The target is the conserved protein with a predicted RNA-binding PUA domain from Conexivisphaera calida.

Target sequence: MTPLAELDSEGFAVVVTREGMMLVGIPEENIYVPVLTDADAIASIKGQVVVDEGAVRHVVNGANVMRPGIKEYTDFEAGDIVVVKEGMYGKPIAVGVALMPSRELASMSKGAVVRNVHHLRDGAWELLHDEDAKRLISKLVK

Starting nanobody, numbered sequentially along the chain: QVQLVESGGGLVQAEGSLRLSCLVSGDSDLGLIMGWYRQAPGKQREFVARILPSGNTKYADSVRGRFTISKDNSKKTLYLQMGSLQPEDTAVYYCRLVIFGSYWGQGTQVTVSS

Predicted complex (target, then binder):
Amino acid sequence: MTPLAELDSEGFAVVVTREGMMLVGIPEENIYVPVLTDADAIASIKGQVVVDEGAVRHVVNGANVMRPGIKEYTDFEAGDIVVVKEGMYGKPIAVGVALMPSRELASMSKGAVVRNVHHLRDGAWELLHDEDAKRLISKLVK
Amino acid sequence: QVQLVESGGGLVQAEGSLRLSCLVSGDSDLGLIMGWYRQAPGKQREFVARILPSGNTKYADSVRGRFTISKDNSKKTLYLQMGSLQPEDTAVYYCRLVIFGSYWGQGTQVTVSS
Repeated sequence: MTPLAELDSEGFAVVVTREGMMLVGIPEENIYVPVLTDADAIASIKGQVVVDEGAVRHVVNGANVMRPGIKEYTDFEAGDIVVVKEGMYGKPIAVGVALMPSRELASMSKGAVVRNVHHLRDGAWELLHDEDAKRLISKLVK
Repeated sequence: QVQLVESGGGLVQAEGSLRLSCLVSGDSDLGLIMGWYRQAPGKQREFVARILPSGNTKYADSVRGRFTISKDNSKKTLYLQMGSLQPEDTAVYYCRLVIFGSYWGQGTQVTVSS
């Protein structure tokens, strides 16, 4: 993986794979997830949670996904990449890593379920939505 | 090769102002992220401000409202306008350009006296 940008102040890195896929990661922990702007990569993620309206605000501010806020979920194991969706339109709002298998959720009333790695309006998102940055990245990744 | 040269530091009284400049020289394309960092004696280097290619900015809480980052693409220059300076702002200030890794300037000293 080739580093494209690293924002020390926000604790993340954007990297590019040999195949040209962009990931957002935490290099010190070897955690990488697809960027939200890659619709095909996001759609291919099997692990999903749908959060209620109240939880959306917290998630887009970087909060982990907590059990009380989860309306629906698919099957996943601890460590799986999980896409977090809002409930009204099913729109992806974050991508993270499962902290436990989904089978534990039925008996769980509180606690963190998905570690938030990358979300709408985070530093990586702002970089990837900067119109001039998008043009520059397109030249660099070609 | 990219080289970054800071200037504009110096000694200033509390509540005063300084404008730092960072000249980017070398091949062509501006970085994906340009920013300012600072390091006080005995402390770790800390984030001050950064600007994205379109002009979108972000600031550390400690400087928000007092410092303004800007750039002039035609002059290949990054600026930091520092107002309402306090002794706590005393540090060596470094500019940074991020494109396939990071480039750093040599730093410019800012000293704020009470």

All structures and binding effects here are computed rather than measured, and may be mistaken.

## Round 1: L32W

L32W replaces a CDR1 leucine that sits against the target's Leu4 and its helical residues Ala133, Leu136 and Ile137. Relative to the starting nanobody, the baseline, this is predicted to be strongly damaging. No reliable binding pose emerges, perhaps because the indole ring is too bulky for this hydrophobic patch.

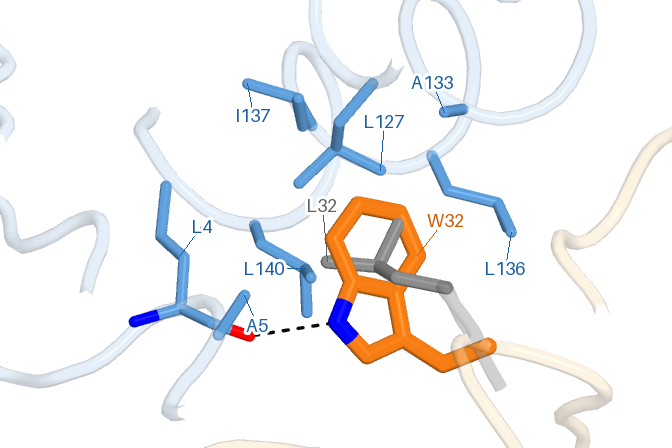
L32W is shown with target residues including Leu4, Ala133, Leu136 and Ile137, with the old side chain gray, the new one orange and the target's residues blue. In every panel, a dashed line is a polar contact in that particular model; the text follows the consensus of the predictions, so the two can differ.

## Round 2: I33F+P53M

In the baseline, CDR1's Ile33 touches the target's Leu7, and CDR2's Pro53 rests on the target's Asp132 and Ala133. I33F+P53M is predicted to be severely damaging, and the complex cannot be modelled with confidence. Either larger side chain could crowd the interface, but their effects cannot be separated here.

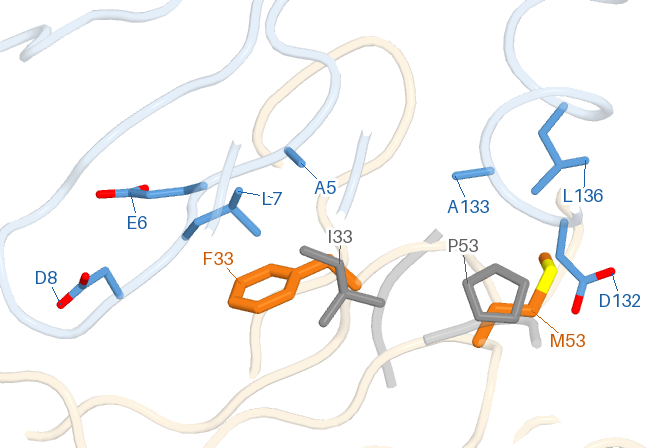
I33F+P53M is shown with the target's Leu7, Asp132 and Ala133.

## Round 3: R50H

R50H alters the CDR2 arginine that forms a salt bridge with the target's Glu126. The prediction is that this is highly damaging, with the nanobody's placement left uncertain. Histidine is shorter and mostly uncharged at neutral pH, so it probably cannot sustain the ion pair.

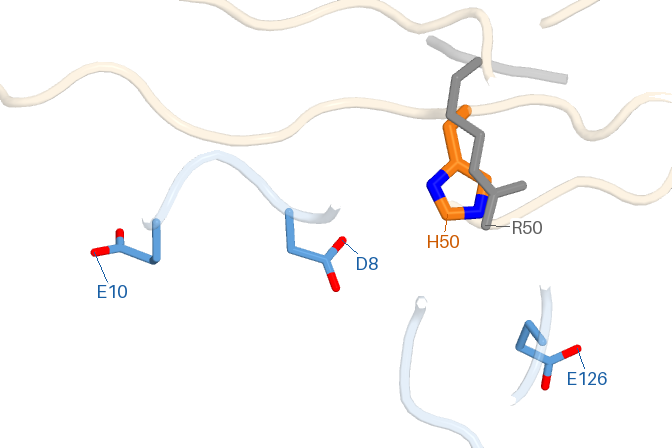
R50H is shown with the target's Asp8, Glu10 and Glu126.

## Round 4: L30Y+S54H

Leu30 in CDR1 only grazes the target's Leu136, while Ser54 in CDR2 hydrogen-bonds to the target's Asp130 through both backbone and side chain. Together, L30Y+S54H is predicted to be strongly damaging. No dependable pose is found. Losing the serine's compact hydrogen-bonding arrangement is a plausible cause, although the tyrosine may also contribute.

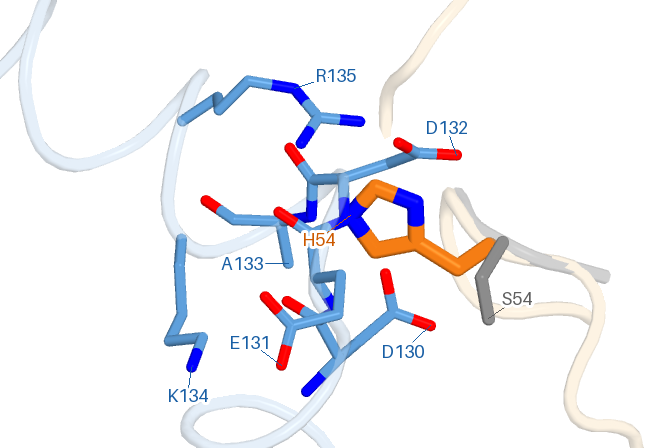
S54H, laid onto the baseline's pose, is shown with the target's Asp130 through Arg135.

## Round 5: G31I+I99Y

G31I+I99Y replaces a CDR1 glycine at the fringe of the target's Leu136 and a CDR3 isoleucine lying against the target's Leu140. The pair is predicted to be damaging. Ile31 still only brushes Leu136, and Tyr99 makes no consistent contact, although the binder's Leu30 now reaches Leu140. The cost may come from lost packing at position 99, reduced flexibility at position 31, or both.

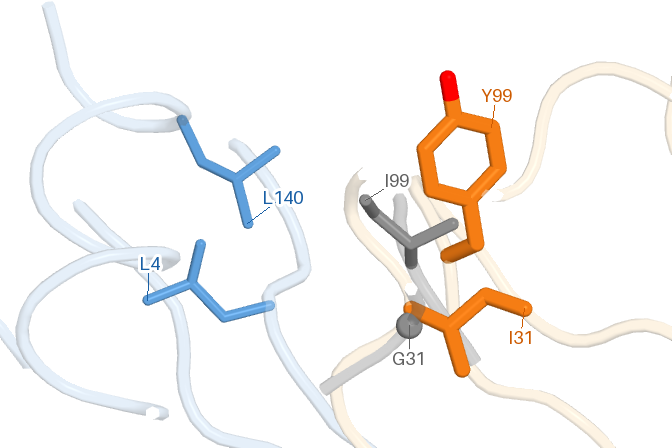
G31I+I99Y is shown with the target's Leu4 and Leu140.

## Round 6: L52I

Leu52 in CDR2 lies against the target's Glu126, Leu127 and Asp130. Exchanging it for its isomer, L52I, is predicted to be damaging and leaves the pose in doubt. Isoleucine is similarly hydrophobic but branches closer to the backbone, which suggests that shape matters here.

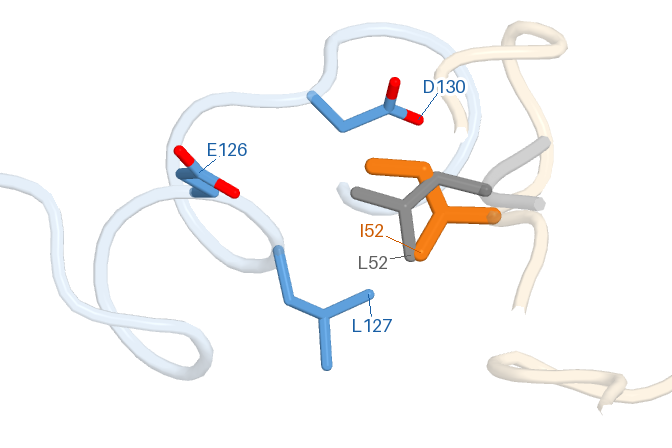
L52I is shown with the target's Glu126, Leu127 and Asp130.

## Round 7: P53N

P53N puts a polar amide in place of the CDR2 proline that meets the target's Asp132 and Ala133. A strongly damaging effect is predicted, with no well-defined complex. Asparagine lacks the ring that restricts proline's backbone, so the loop may lose its shape.

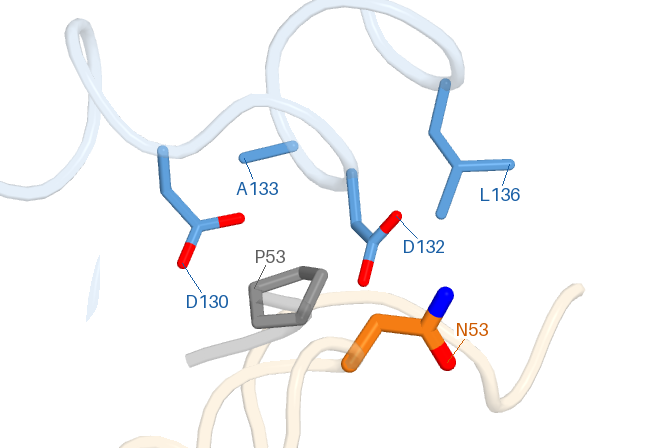
P53N is shown with the target's Asp130, Asp132, Ala133 and Leu136.

## Round 8: P53I

P53I places a branched hydrophobic side chain at the same binder position, where proline contacts the target's Asp132 and Ala133. This too is predicted to be highly damaging, and the pose is again unreliable. Nonpolar character alone does not appear to substitute for proline.

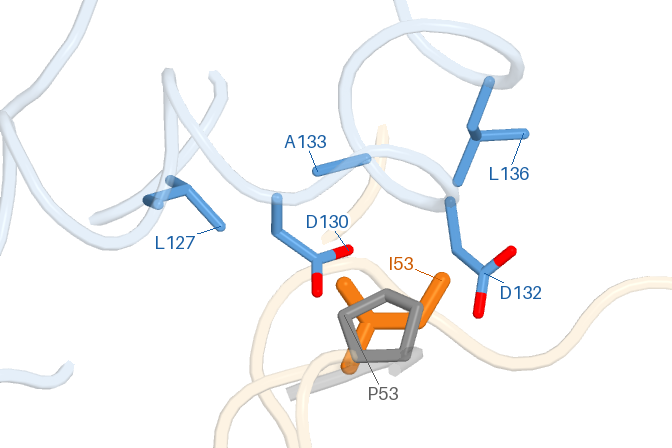
P53I is shown with the target's Leu127, Asp130, Asp132, Ala133 and Leu136.

## Round 9: P53L

With P53L, the proline beside the target's Asp132 and Ala133 becomes leucine, which branches farther from the backbone than isoleucine. The replacement is predicted to be severely damaging and yields no trustworthy pose. Asparagine, isoleucine and leucine all fare badly, as does methionine in combination, so this position probably needs proline's compact, rigid ring.

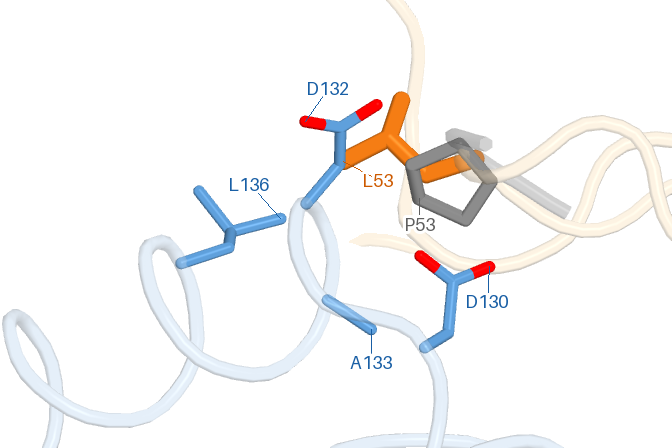
P53L is shown with the target's Asp130, Asp132, Ala133 and Leu136.

## Round 10: L52I+V98A

L52I+V98A changes the leucine facing the target's Glu126, Leu127 and Asp130, and shortens a CDR3 valine that touches the target's Ala5. The combination is predicted to be strongly damaging, with no settled pose. The penalty exceeds that of L52I alone, suggesting that alanine adds a cost by giving up packing without offering a new interaction. The starting nanobody remains the baseline.

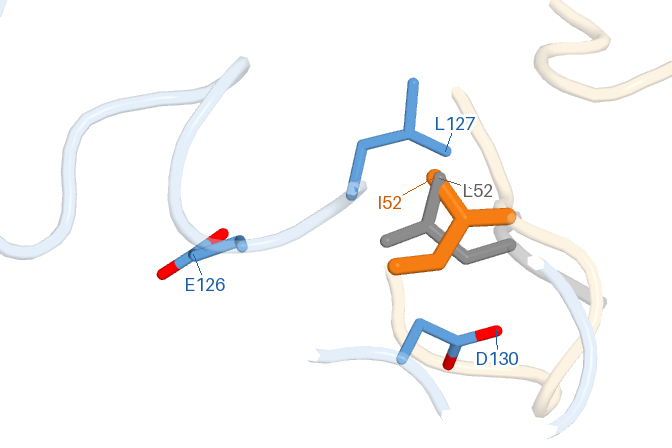
L52I is shown with the target's Glu126, Leu127 and Asp130.

## Round 11: F100R

Phe100 in CDR3 contacts the target's Thr2 and Leu140. Its replacement by arginine, F100R, is predicted to be advantageous, and this variant becomes the baseline.

Arg100 keeps the packing against Leu140, hydrogen-bonds to that residue's backbone, and makes a main-chain hydrogen bond with the target's Leu4. The Thr2 contact disappears, as does one between the framework's Phe47 and the target's Ser9. Arginine likely suits the site because its long stem supplies nonpolar contact while its tip can donate a hydrogen bond near the end of the target's helix.

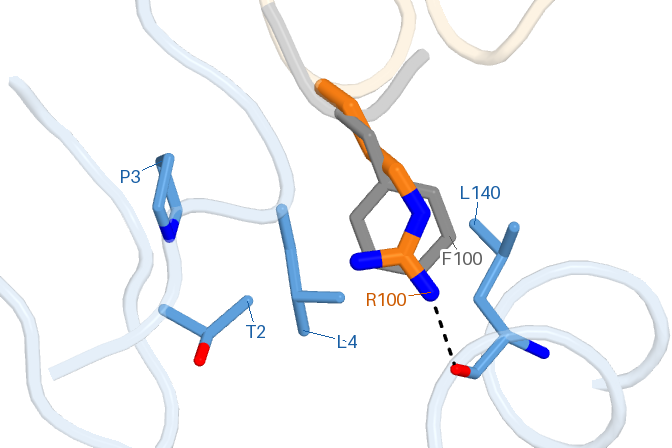
F100R is shown with the target's Thr2, Pro3, Leu4 and Leu140.

## Round 12: L30I+V98S

In the baseline, CDR1's Leu30 has no stable contact with the target, and CDR3's Val98 rests on the target's Ala5. L30I+V98S is predicted to be strongly advantageous, and both replacements join F100R in the baseline.

Ser98 hydrogen-bonds to the backbone of the target's Glu6, while Ile30 only skims the target's Leu136. Elsewhere, the binder's Leu32 gains contact with Ala5, its Arg96 packs against Glu6, and its Lys58 forms a salt bridge with the target's Asp8. A small hydroxyl-bearing residue may let the target's strand settle closer, but neither replacement is tested alone, so the gain belongs to the pair.

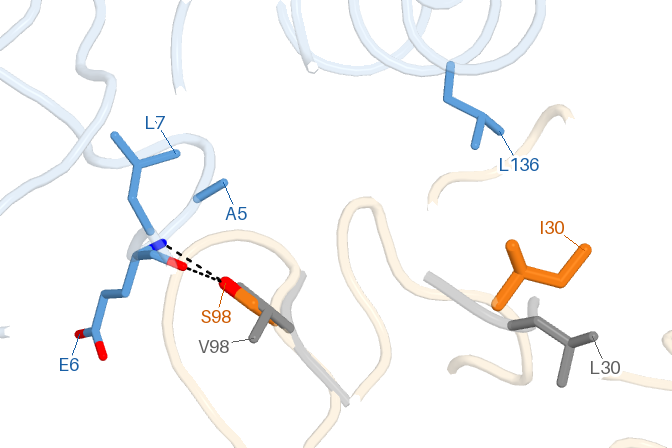
L30I+V98S is shown with the target's Ala5, Glu6, Leu7 and Leu136.

## Round 13: L52I

L52I is now applied to the updated baseline, where Leu52 still meets the target's Glu126, Leu127 and Asp130. Here it is predicted to be highly damaging.

Ile52 retains Leu127 and Asp130 but loses Glu126. The binder's Ser54 loses contact with the target's Asp132, and its Arg96 loses a hydrogen bond to the backbone of the target's Glu6. Its Lys58 switches from the target's Asp8 to Glu10, and its Ile33 picks up the target's Ala5. The altered branching seems to shift the fit well beyond position 52.

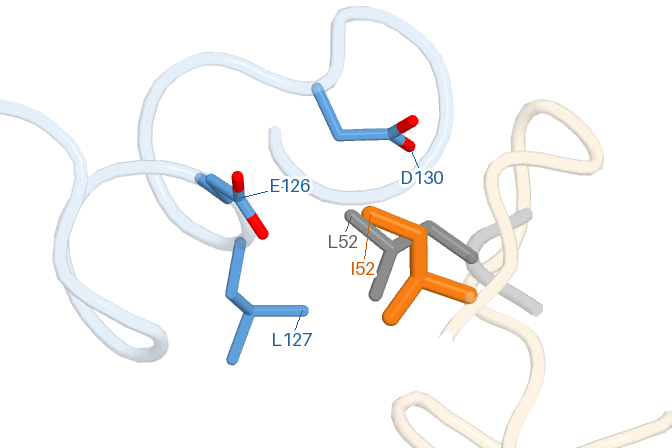
L52I is shown with the target's Glu126, Leu127 and Asp130.

## Round 14: R100P

R100P replaces the CDR3 arginine that bonds to the backbones of the target's Leu4 and Leu140 and packs against the latter. The predicted effect is severely damaging.

Pro100 still touches Leu140 but makes neither hydrogen bond, probably because proline has no backbone NH and no polar side chain. The binder's Leu32 also loses the target's Ala5. The binder's Phe47 and Lys58 move from the target's Asp8 to Ser9 and Glu10, respectively, while its Arg96 takes up a salt bridge with Asp8.

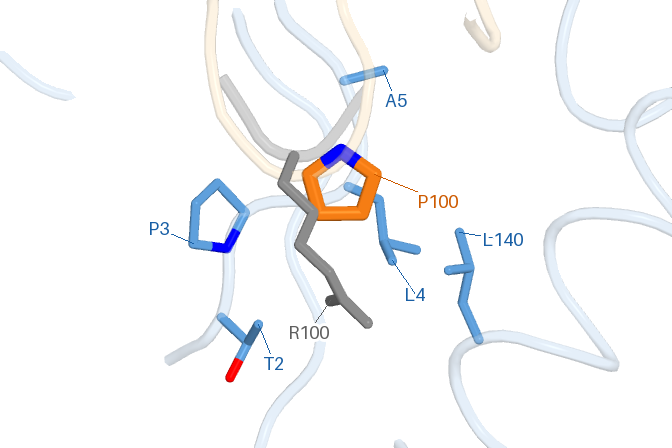
R100P is shown with the target's Thr2 through Ala5 and Leu140.

## Round 15: L32F

CDR1's Leu32 now sits among the target's Ala5, Ala133, Leu136, Ile137 and Leu140. L32F is predicted to be strongly damaging. Phe32 keeps most of these neighbors and exchanges Leu140 for the target's Leu127, a change that does not by itself explain so large a penalty. Taken with the tryptophan result, it suggests that this patch accommodates leucine better than a bulky, flat ring.

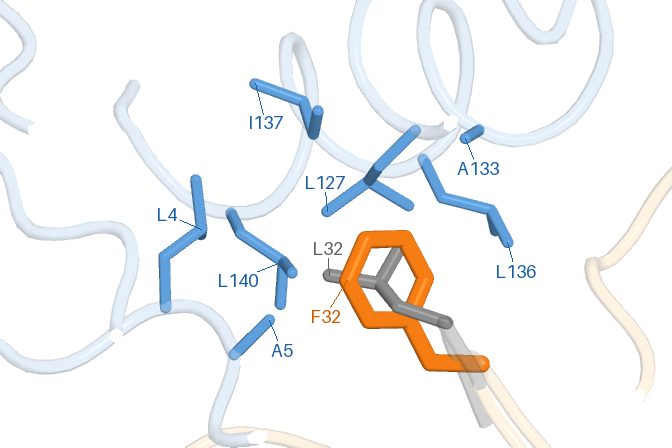
L32F is shown with target residues including Ala5, Leu127, Ala133, Leu136, Ile137 and Leu140.

## Round 16: R100S

R100S puts a short polar residue in place of the arginine linking the target's Leu4 and Leu140. This replacement is predicted to be highly damaging.

Ser100 preserves the main-chain bond with Leu4 but no longer engages Leu140. The binder's Lys58 also loses the target's Asp8, and its Arg96 loses a hydrogen bond to the backbone of the target's Leu7. Since serine keeps the Leu4 bond and proline keeps the Leu140 packing, neither interaction seems sufficient alone.

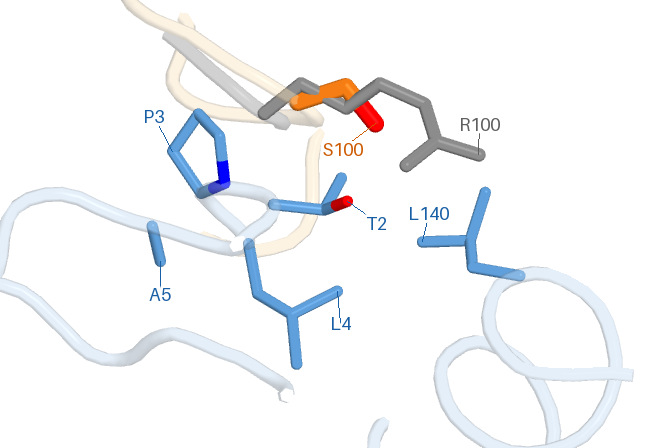
R100S is shown with the target's Thr2 through Ala5 and Leu140.

## Round 17: R50K

In the baseline, CDR2's Arg50 packs against the target's Asp8 and forms salt bridges with both Asp8 and Glu126. R50K, which conserves the charge, is predicted to be strongly damaging.

Lys50 retains those contacts, so they do not account for the result. However, the binder's Lys58 and Arg96 lose their salt bridges to the target's Asp8 and Glu6, respectively. Arginine's broad guanidinium group may organize this charged region in a way that neither lysine nor histidine can.

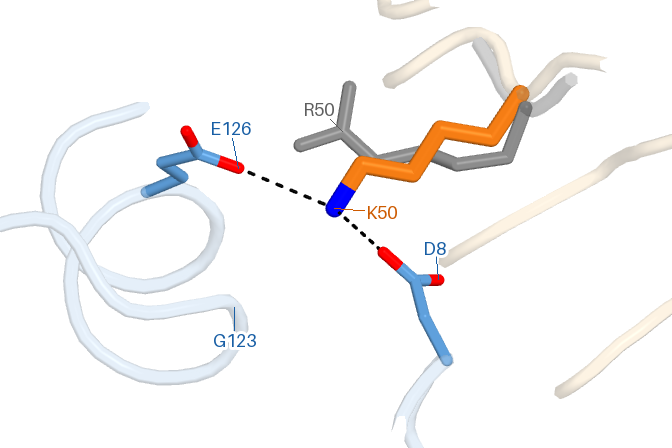
R50K is shown with the target's Asp8, Gly123 and Glu126.

## The final design and the target's preferences

The best design is the round 12 variant, carrying L30I+V98S+F100R. It has a confidently modelled interface and is predicted to bind far better than the starting nanobody.

Final sequence: QVQLVESGGGLVQAEGSLRLSCLVSGDSDIGLIMGWYRQAPGKQREFVARILPSGNTKYADSVRGRFTISKDNSKKTLYLQMGSLQPEDTAVYYCRLSIRGSYWGQGTQVTVSS

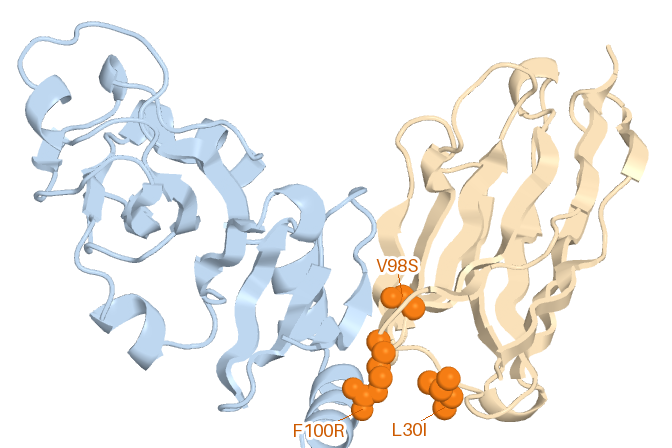
The whole final complex is shown with the target in pale blue, the binder in pale orange and the side chains that differ from the start as orange spheres.

The predictions favor closely fitting aliphatic side chains against the target's helices. Binder Leu32 occupies the patch around Ala133, Leu136 and Ile137, while Leu52 meets Glu126 and Leu127. Binder Pro53 rests on Asp132 and Ala133, beside Ser54, which hydrogen-bonds to Asp130. Binder Ile33 against Leu7 and Leu127, and Ile99 against Leu140, extend the packing, although positions 33, 54 and 99 are only varied in pairs.

Along the target's N-terminal strand, the predictions favor hydrogen bonds to the backbone. Binder Arg100 connects Leu4 with the helical Leu140, and Ser98, introduced together with Ile30, bonds to Glu6. The target's acidic Glu6, Asp8 and Glu126 are met by the binder's positively charged Arg96, Lys58 and Arg50, with arginine specifically preferred at position 50.

The changes to avoid, on these predictions, are aromatic rings at binder position 32, isoleucine at 52, loss of proline at 53, histidine or lysine at 50, and proline or serine at 100. Even conservative replacements can be costly, which suggests that this target selects for side-chain shape as well as charge and hydrophobicity.